Student: Which surface of the target does this binder cover? The target is a tetratricopeptide repeat protein from Pseudomonadota, or possibly one domain of it, and the binder is a 117-residue nanobody.

Target sequence: MALSRLQLDRGDANGAIETLQGSAAGAQNSPDYLAFYAALLQRQSRHREAAEQYQAALRLAPQSGVWLMGMGISLQALGRNGEAQEAFRRARASNSLSAELQAFVDQRLRQLQ

Starting nanobody: QVQLQESGGGLVQPGGSLRLSCAASGSISSFDILGWYRQAPGKQRELVAAISSRGLTIYADSVKGRFTISRDNAKNTVYLQMNSLKPEDTAVYYCTAYSSKRNRDYWGQGTQVTVSS

This is the structural model for those sequences.
Amino acid sequence: MALSRLQLDRGDANGAIETLQGSAAGAQNSPDYLAFYAALLQRQSRHREAAEQYQAALRLAPQSGVWLMGMGISLQALGRNGEAQEAFRRARASNSLSAELQAFVDQRLRQLQ
Amino acid sequence: QVQLQESGGGLVQPGGSLRLSCAASGSISSFDILGWYRQAPGKQRELVAAISSRGLTIYADSVKGRFTISRDNAKNTVYLQMNSLKPEDTAVYYCTAYSSKRNRDYWGQGTQVTVSS
């Protein structure tokens, strides 16, 4: 917390992200926070980090189809296709995806065949 | 279809302030990330600020301490308060929204901010 605050005060957004990673044992250990961080990293094309944070969120809340899908997207972008397939299959099996997201996941699984 | 419309851009002197607004045609409570990007001439589009559905925020280093992102779910609006503006803040500013439920990004048309003496 304190180091992350100092980095923010100095205008260091990348350092603030790294400090939050290091202080995630505190108030930012919630699966919602971890998934937000993962989604932001993914939108910045930081896919290795995004996959790691999705996996951390899923350890705390393992049946989120949306977060499993998010992890699969980043794994596929990294070329880790077997792991991406597994994440997408788990997302589909979760019964927590909308029809639109099920169709998206099915398309990604076809691409990875 | 979700539409995002930015307003509040314009010409301002260095050290001045502007408040950008982004009105959404759908409920912003359904988005996981709301944010602002900017693109200066000849440069790549860059993240300025993002806010989660639960109020978590992240800022680019170059704007931290000067810019504040906020959201008003009742008005379906996200704001960017820009203080202590510098010439290097001159850019087109884009409102963005991301729905993890739909795995879709939405973008506004952009609003010009010009900081010049």
């Amino acid at each position: 917390m304190a180091l992350s605050r100092l980095q923010l005060d100095r205008g260091d957004a990348n350092g603030a992200i790294e400090t939050l990673q290091g202080s995630a044992a505190g108030a930012q250990n919630s699966p919602d926070y971890l998934a937000f961080y993962a989604a932001l990293l993914q939108r910045q094309s930081r896919h290795r980090e995004a996959a790691e944070q999705y996996q951390a969120a899923l350890r705390l809340a393992p049946q989120s189809g949306v977060w499993l899908m998010g992890m699969g997207i980043s794994l596929q972008a990294l070329g880790r296709n077997g792991e991406a397939q597994e994440a997408f299959r788990r997302a589909r099996a979760s019964n927590s995806l909308s029809a639109e997201l099920q169709a998206f996941v099915d398309q990604r699984l076809r691409q990875l065949q | 279809q979700v539409q995002l419309q930015e307003s509040g851009g314009g010409l301002v002197q260095p050290g001045g302030s502007l408040r950008l607004s982004c009105a959404a045609s759908g409920s912003i409570s359904s988005f996981d990330i709301l944010g602002w990007y900017r693109q200066a001439p000849g440069k790549q589009r860059e993240l300025v600020a993002a806010i989660s559905s639960r109020g978590l925020t992240i800022y680019a280093d170059s704007v931290k301490g000067r810019f504040t992102i906020s959201r008003d779910n009742a008005k379906n609006t996200v704001y960017l308060q820009m203080n202590s503006l510098k010439p290097e803040d001159t850019a087109v500013y884009y409102c963005t929204a991301y729905s993890s439920k739909r795995n879709r990004d939405y973008w506004g048309q952009g609003t010009q901010v010009t900081v010049s003496s």

Tutor: It covers a helical patch with a nonpolar middle and charged edges. In the middle, binder I33, S52, L56 and I58 lie over target Y33, F36, A39 and L40. At one edge, binder R54 forms a salt bridge with target D32. At the other, binder D105 pairs with target R43, which also touches binder Y98. Numbering runs sequentially along each chain, with no antibody scheme.

All the structures and binding outcomes here come from computation rather than experiment. Each design is built on the best one so far, called the parent, and compared with it.

Student: How would you describe the impact of L56V, in CDR2, on binding?

Tutor: Strongly negative, according to the prediction. L56 rests against the rings of target Y33 and F36, and with valine the nanobody has no reliable placement. Valine is shorter and branches near the backbone, so it may fail to reach across those rings.

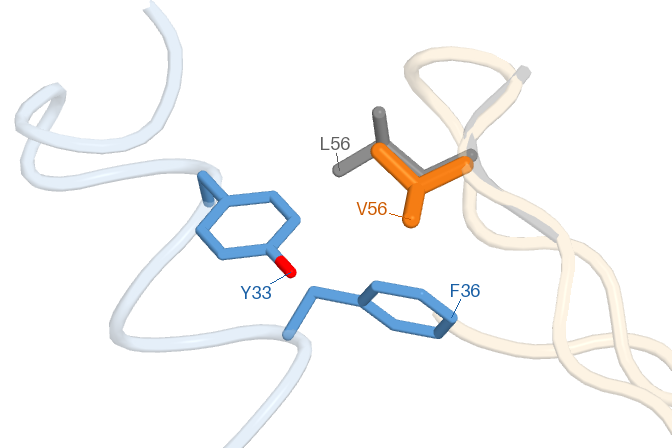
L56V overlaid on the parent's pose, with the old side chain gray, the new one orange, and target Y33 and F36 blue. In every panel, a dashed line is a polar contact in that particular model; only those that persist from model to model count as bonds in the text.

Student: Compare L56N with the parent: which binds more tightly?

Tutor: The parent, by a wide predicted margin. Leucine's contacts with target Y33 and F36 give way to an uncertain binding arrangement. Asparagine has a similar outline, but its polar amide is probably a poor substitute for hydrocarbon on this aromatic surface.

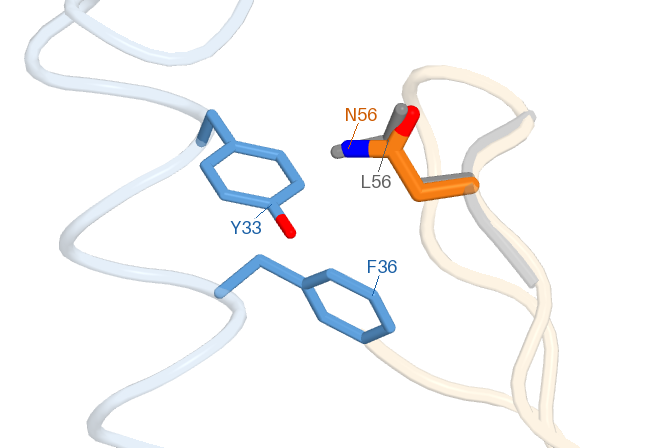
L56N overlaid on the parent's pose, beside target Y33 and F36.

Student: Could I33T, in CDR1, give the binder a tighter hold?

Tutor: No, a looser hold is expected. Binder I33 nestles among target F36, A39 and L40, while the threonine design cannot be positioned with confidence. A smaller side chain carrying a hydroxyl likely fills that nonpolar spot less well.

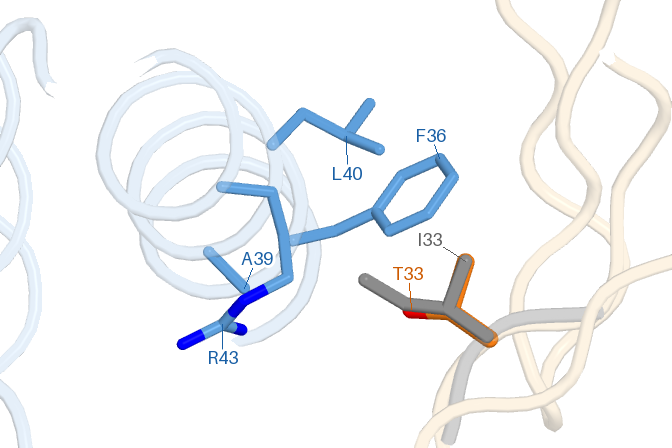
I33T with target F36, A39, L40 and R43.

Student: Does L56I show enhanced affinity over the parent?

Tutor: No, predicted affinity is greatly diminished. Leucine lies on target Y33 and F36, but no dependable complex emerges with isoleucine. They are equal in size and similarly hydrophobic, which suggests that the position of the branch matters.

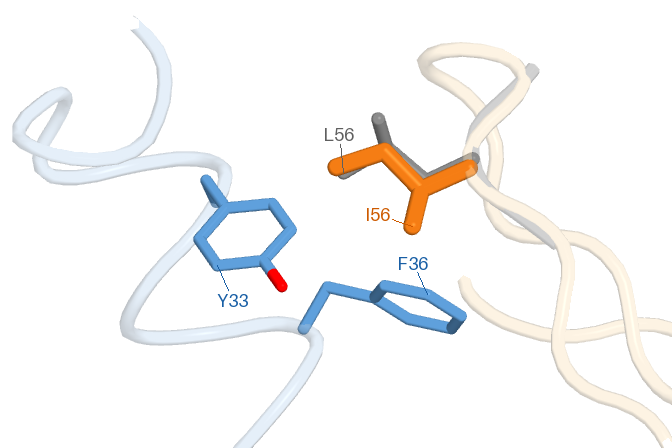
L56I overlaid on the parent's pose, near target Y33 and F36.

Student: Would L56A hurt the binder's grip?

Tutor: Yes, it is predicted to weaken binding severely. The model cannot settle where this design sits. Trimming leucine to a methyl group presumably removes most of the surface that meets target Y33 and F36.

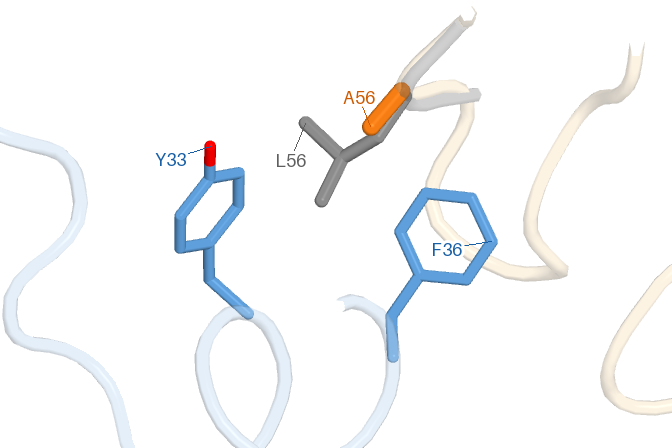
L56A overlaid on the parent's pose, with target Y33 and F36.

Student: If L56Y goes into the binder, is the complex more or less stable?

Tutor: Far less stable, as computed. Leucine's fit against target Y33 and F36 is replaced by no trustworthy arrangement, so contacts cannot tell us why. Tyrosine's hydroxyl may be hard to accommodate here, since it adds length and needs a hydrogen-bond partner.

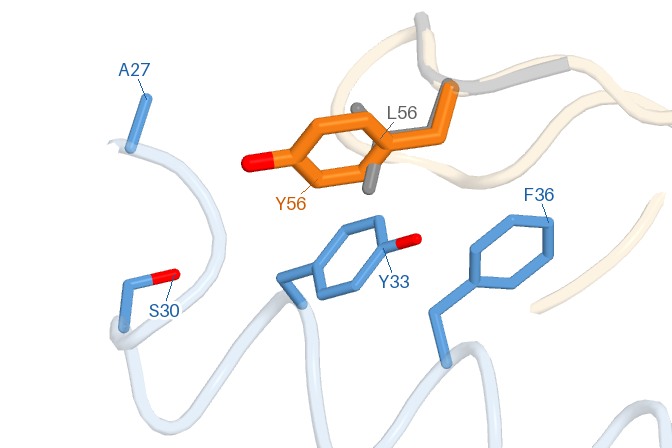
L56Y overlaid on the parent's pose, with target A27, S30, Y33 and F36.

Student: What impact does Y98F, in CDR3, have on binding?

Tutor: A positive one, the prediction says, and the swap joins the parent. Both rings lean on target R43, but the nanobody repositions, bringing its framework residue L47 onto target L40 and its CDR2 residue A50 onto target F36. Losing the hydroxyl may therefore help indirectly, by allowing better packing elsewhere.

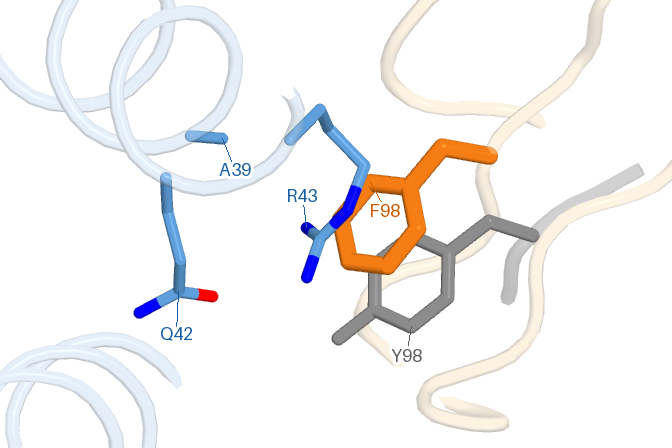
Y98F with target A39, Q42 and R43.

Student: With F98 now in the binder, which binds more tightly, an L56I design or the parent?

Tutor: The parent is predicted to, by a long way. Its L56 now touches target D32, Y33 and F36, and isoleucine meets the same residues from a shifted position. The contacts alone do not explain the loss, though branching next to the backbone may spoil the fit.

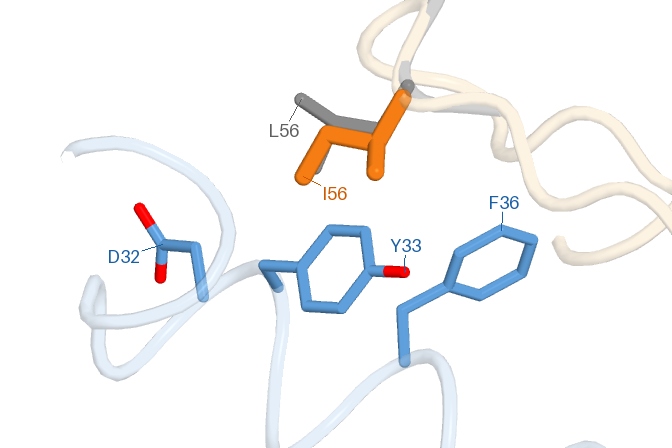
L56I with target D32, Y33 and F36, the parent overlaid on the new pose.

Student: Could S52A, in CDR2, tighten the hold?

Tutor: No, the modelled hold is looser. Serine and alanine both touch target F36, although the binder moves. Serine's hydroxyl might help support the loop, but the contacts reveal no clear cause.

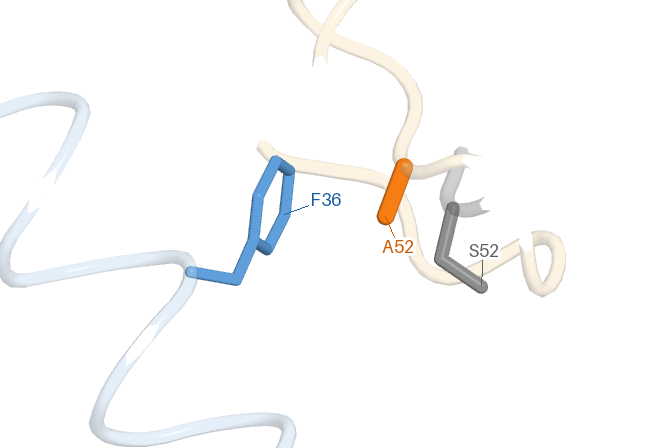
S52A beside target F36.

Student: Does D105Q, in CDR3, enhance affinity over the parent?

Tutor: No, computed affinity falls sharply. D105 makes a salt bridge with target R43, and with glutamine the binder's placement becomes unreliable. A neutral amide can form hydrogen bonds, but probably cannot replace the attraction between opposite charges.

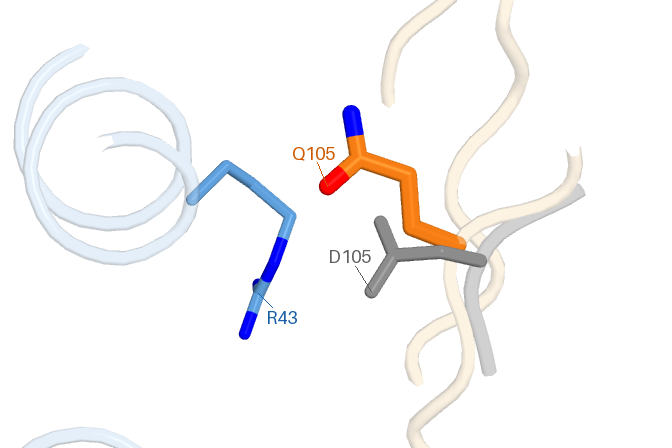
D105Q overlaid on the parent's pose, beside target R43.

Student: Would D105N hurt the grip?

Tutor: Yes, much weaker binding is expected. The salt bridge to target R43 is gone, and no convincing binding mode remains. Asparagine keeps nearly the size and shape of aspartate, so this points more directly to a need for the negative charge.

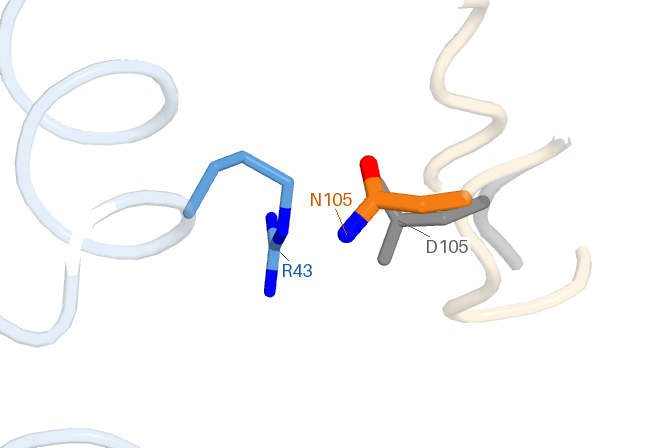
D105N overlaid on the parent's pose, near target R43.

Student: With D105E, is the complex more or less stable?

Tutor: Less stable in the prediction, though the loss is smaller than with the amides. Glutamate keeps the charge, but the binder shifts and the salt bridge to target R43 dwindles to a glancing contact. The extra methylene seems to put the carboxylate in an awkward place.

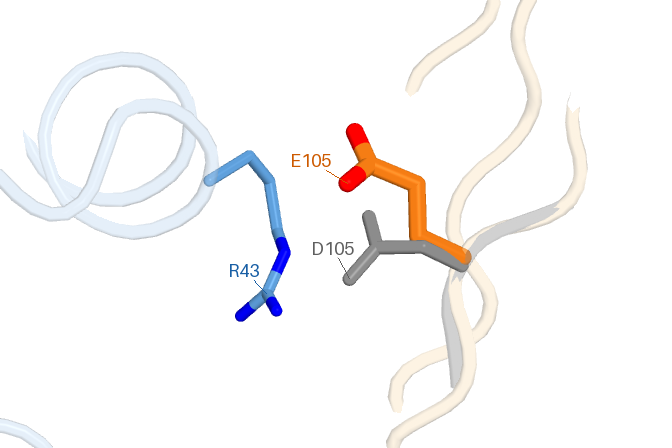
D105E with target R43, the parent overlaid on the new pose.

Student: How would you describe the effect of D105T?

Tutor: Very negative, as modelled. Threonine cannot reproduce aspartate's salt bridge with target R43, and where the design binds is unclear. Its hydroxyl appears to be no substitute for a charge, so the parent keeps D105.

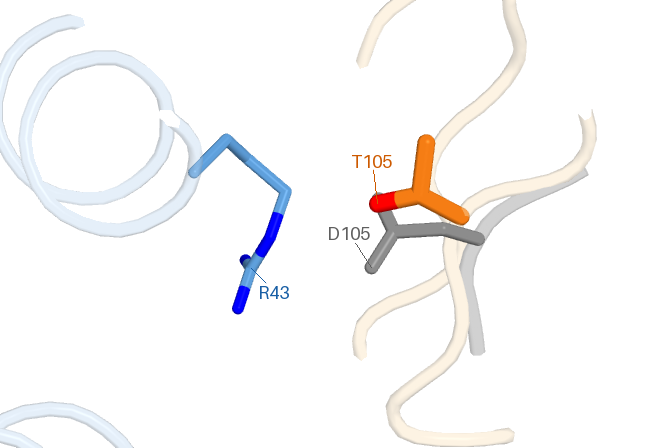
D105T overlaid on the parent's pose, with target R43.

Student: Compare I58Y, in CDR2, with the parent: which is the tighter binder?

Tutor: The parent, and the predicted gap is large. I58 fits against target F36, Y37 and L40, whereas the tyrosine design finds no well-defined seat. A long, rigid ring with a polar tip may not suit the space that isoleucine fills.

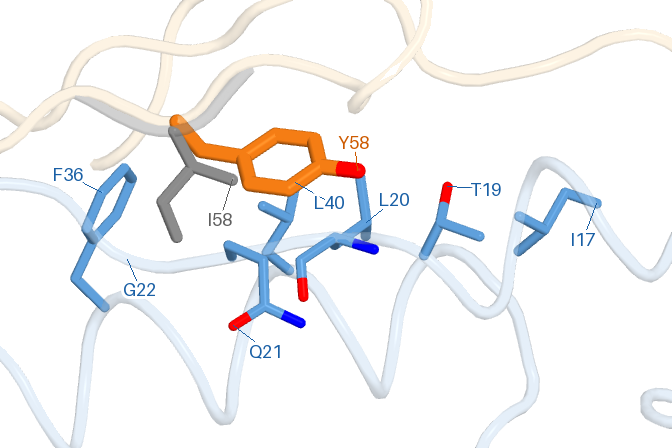
I58Y overlaid on the parent's pose, with target residues including L20, F36 and L40.

Student: Could N103Y, in CDR3, give a tighter hold?

Tutor: Yes, a tighter hold is predicted, and Y103 is carried forward alongside F98. Asparagine only grazes target I73, L101 and F104. With the binder repositioned, tyrosine lies against target M69 and I73 and forms a hydrogen bond with target Q42. It likely suits this mixed surface by offering a ring to the nonpolar side chains and a hydroxyl to a polar neighbour.

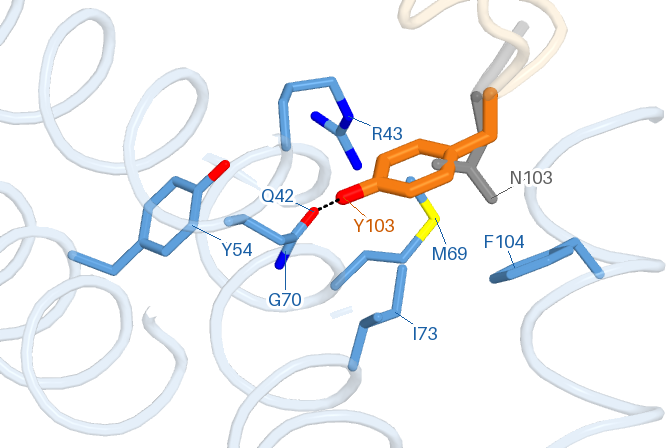
N103Y with target Q42, R43, Y54, M69, G70, I73 and F104.

Student: Does I33N show enhanced affinity over this parent?

Tutor: No, its expected affinity is diminished. Binder I33 touches target F36, A39 and L40, but after a shift in position asparagine retains only F36. As with threonine, a smaller, more polar residue seems to cover this hydrophobic patch poorly.

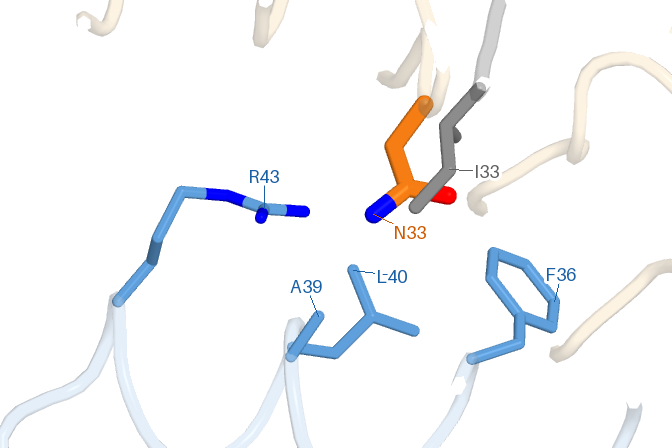
I33N with target F36, A39, L40 and R43.

Student: Would Y103F hurt the binder's grip?

Tutor: Yes, modelled binding weakens. The binder moves, and phenylalanine keeps the contacts with target M69 and I73 while adding R43 and F104, but the hydrogen bond to target Q42 disappears. The added packing apparently does not make up for that bond. Removing a tyrosine hydroxyl thus has opposite predicted effects at binder positions 98 and 103.

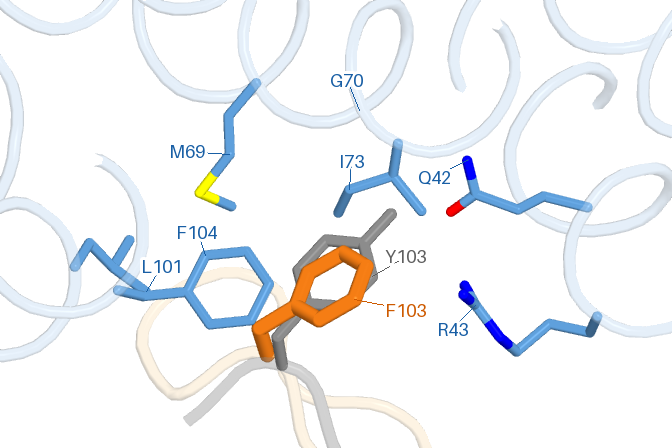
Y103F with target Q42, R43, M69, G70, I73, L101 and F104.

Student: If L56F goes into the binder, is the complex more or less stable?

Tutor: More stable, by the prediction, so the swap is kept. Leucine touches target Y33 and F36 in this parent, and phenylalanine keeps both and also reaches target D32 as the binder adjusts. A flat, nonpolar ring plausibly fits well against those aromatic neighbours. That casts suspicion on the hydroxyl in L56Y, although that design has an earlier parent, so the comparison is imperfect.

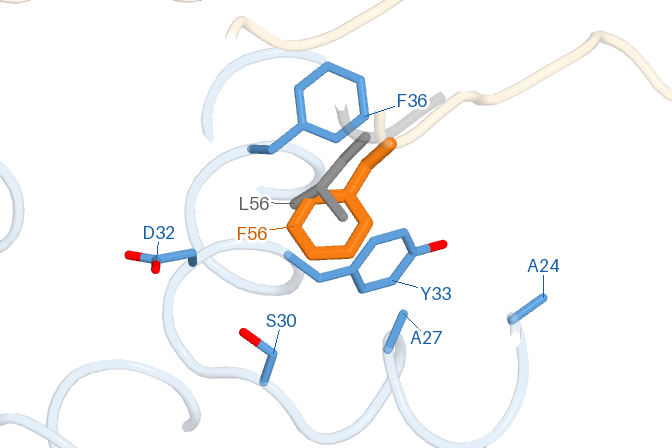
L56F with target A24, A27, S30, D32, Y33 and F36.

Student: Which design is best overall?

Tutor: The one carrying L56F+Y98F+N103Y. It is predicted to bind far better than the starting nanobody, and its interface is modelled with confidence.

Its sequence: QVQLQESGGGLVQPGGSLRLSCAASGSISSFDILGWYRQAPGKQRELVAAISSRGFTIYADSVKGRFTISRDNAKNTVYLQMNSLKPEDTAVYYCTAFSSKRYRDYWGQGTQVTVSS

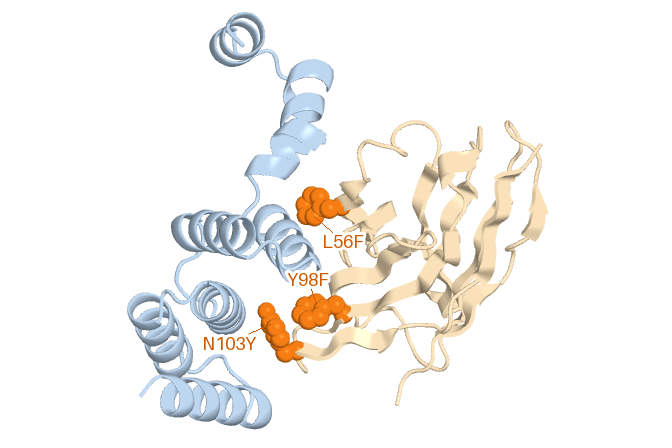
The whole final complex, with the target pale blue, the binder pale orange and the side chains changed by L56F+Y98F+N103Y as orange spheres.

Student: What does this target want from a binder?

Tutor: The predictions favor well-fitted nonpolar side chains over target Y33, F36, Y37, A39 and L40. That means isoleucine at binder positions 33 and 58 and phenylalanine at 56, with leucine the next choice there. Binder L47, A50 and S52 complete the packing, with serine preferred to alanine at 52.

Around that core, they favor precisely placed polar partners. Target R43 is best served by aspartate at binder position 105 and phenylalanine at 98. Tyrosine at binder position 103 covers target M69 and I73 while bonding to target Q42. Binder R54 pairs with target D32, though no swap tests its importance.

They argue against small polar residues at binder position 33, tyrosine at 58, loss of the hydroxyl at 103, and a neutral or longer side chain at 105. At binder position 56, they disfavor side chains that are small, carry a polar group or branch next to the backbone: on this surface, shape appears to matter along with hydrophobicity.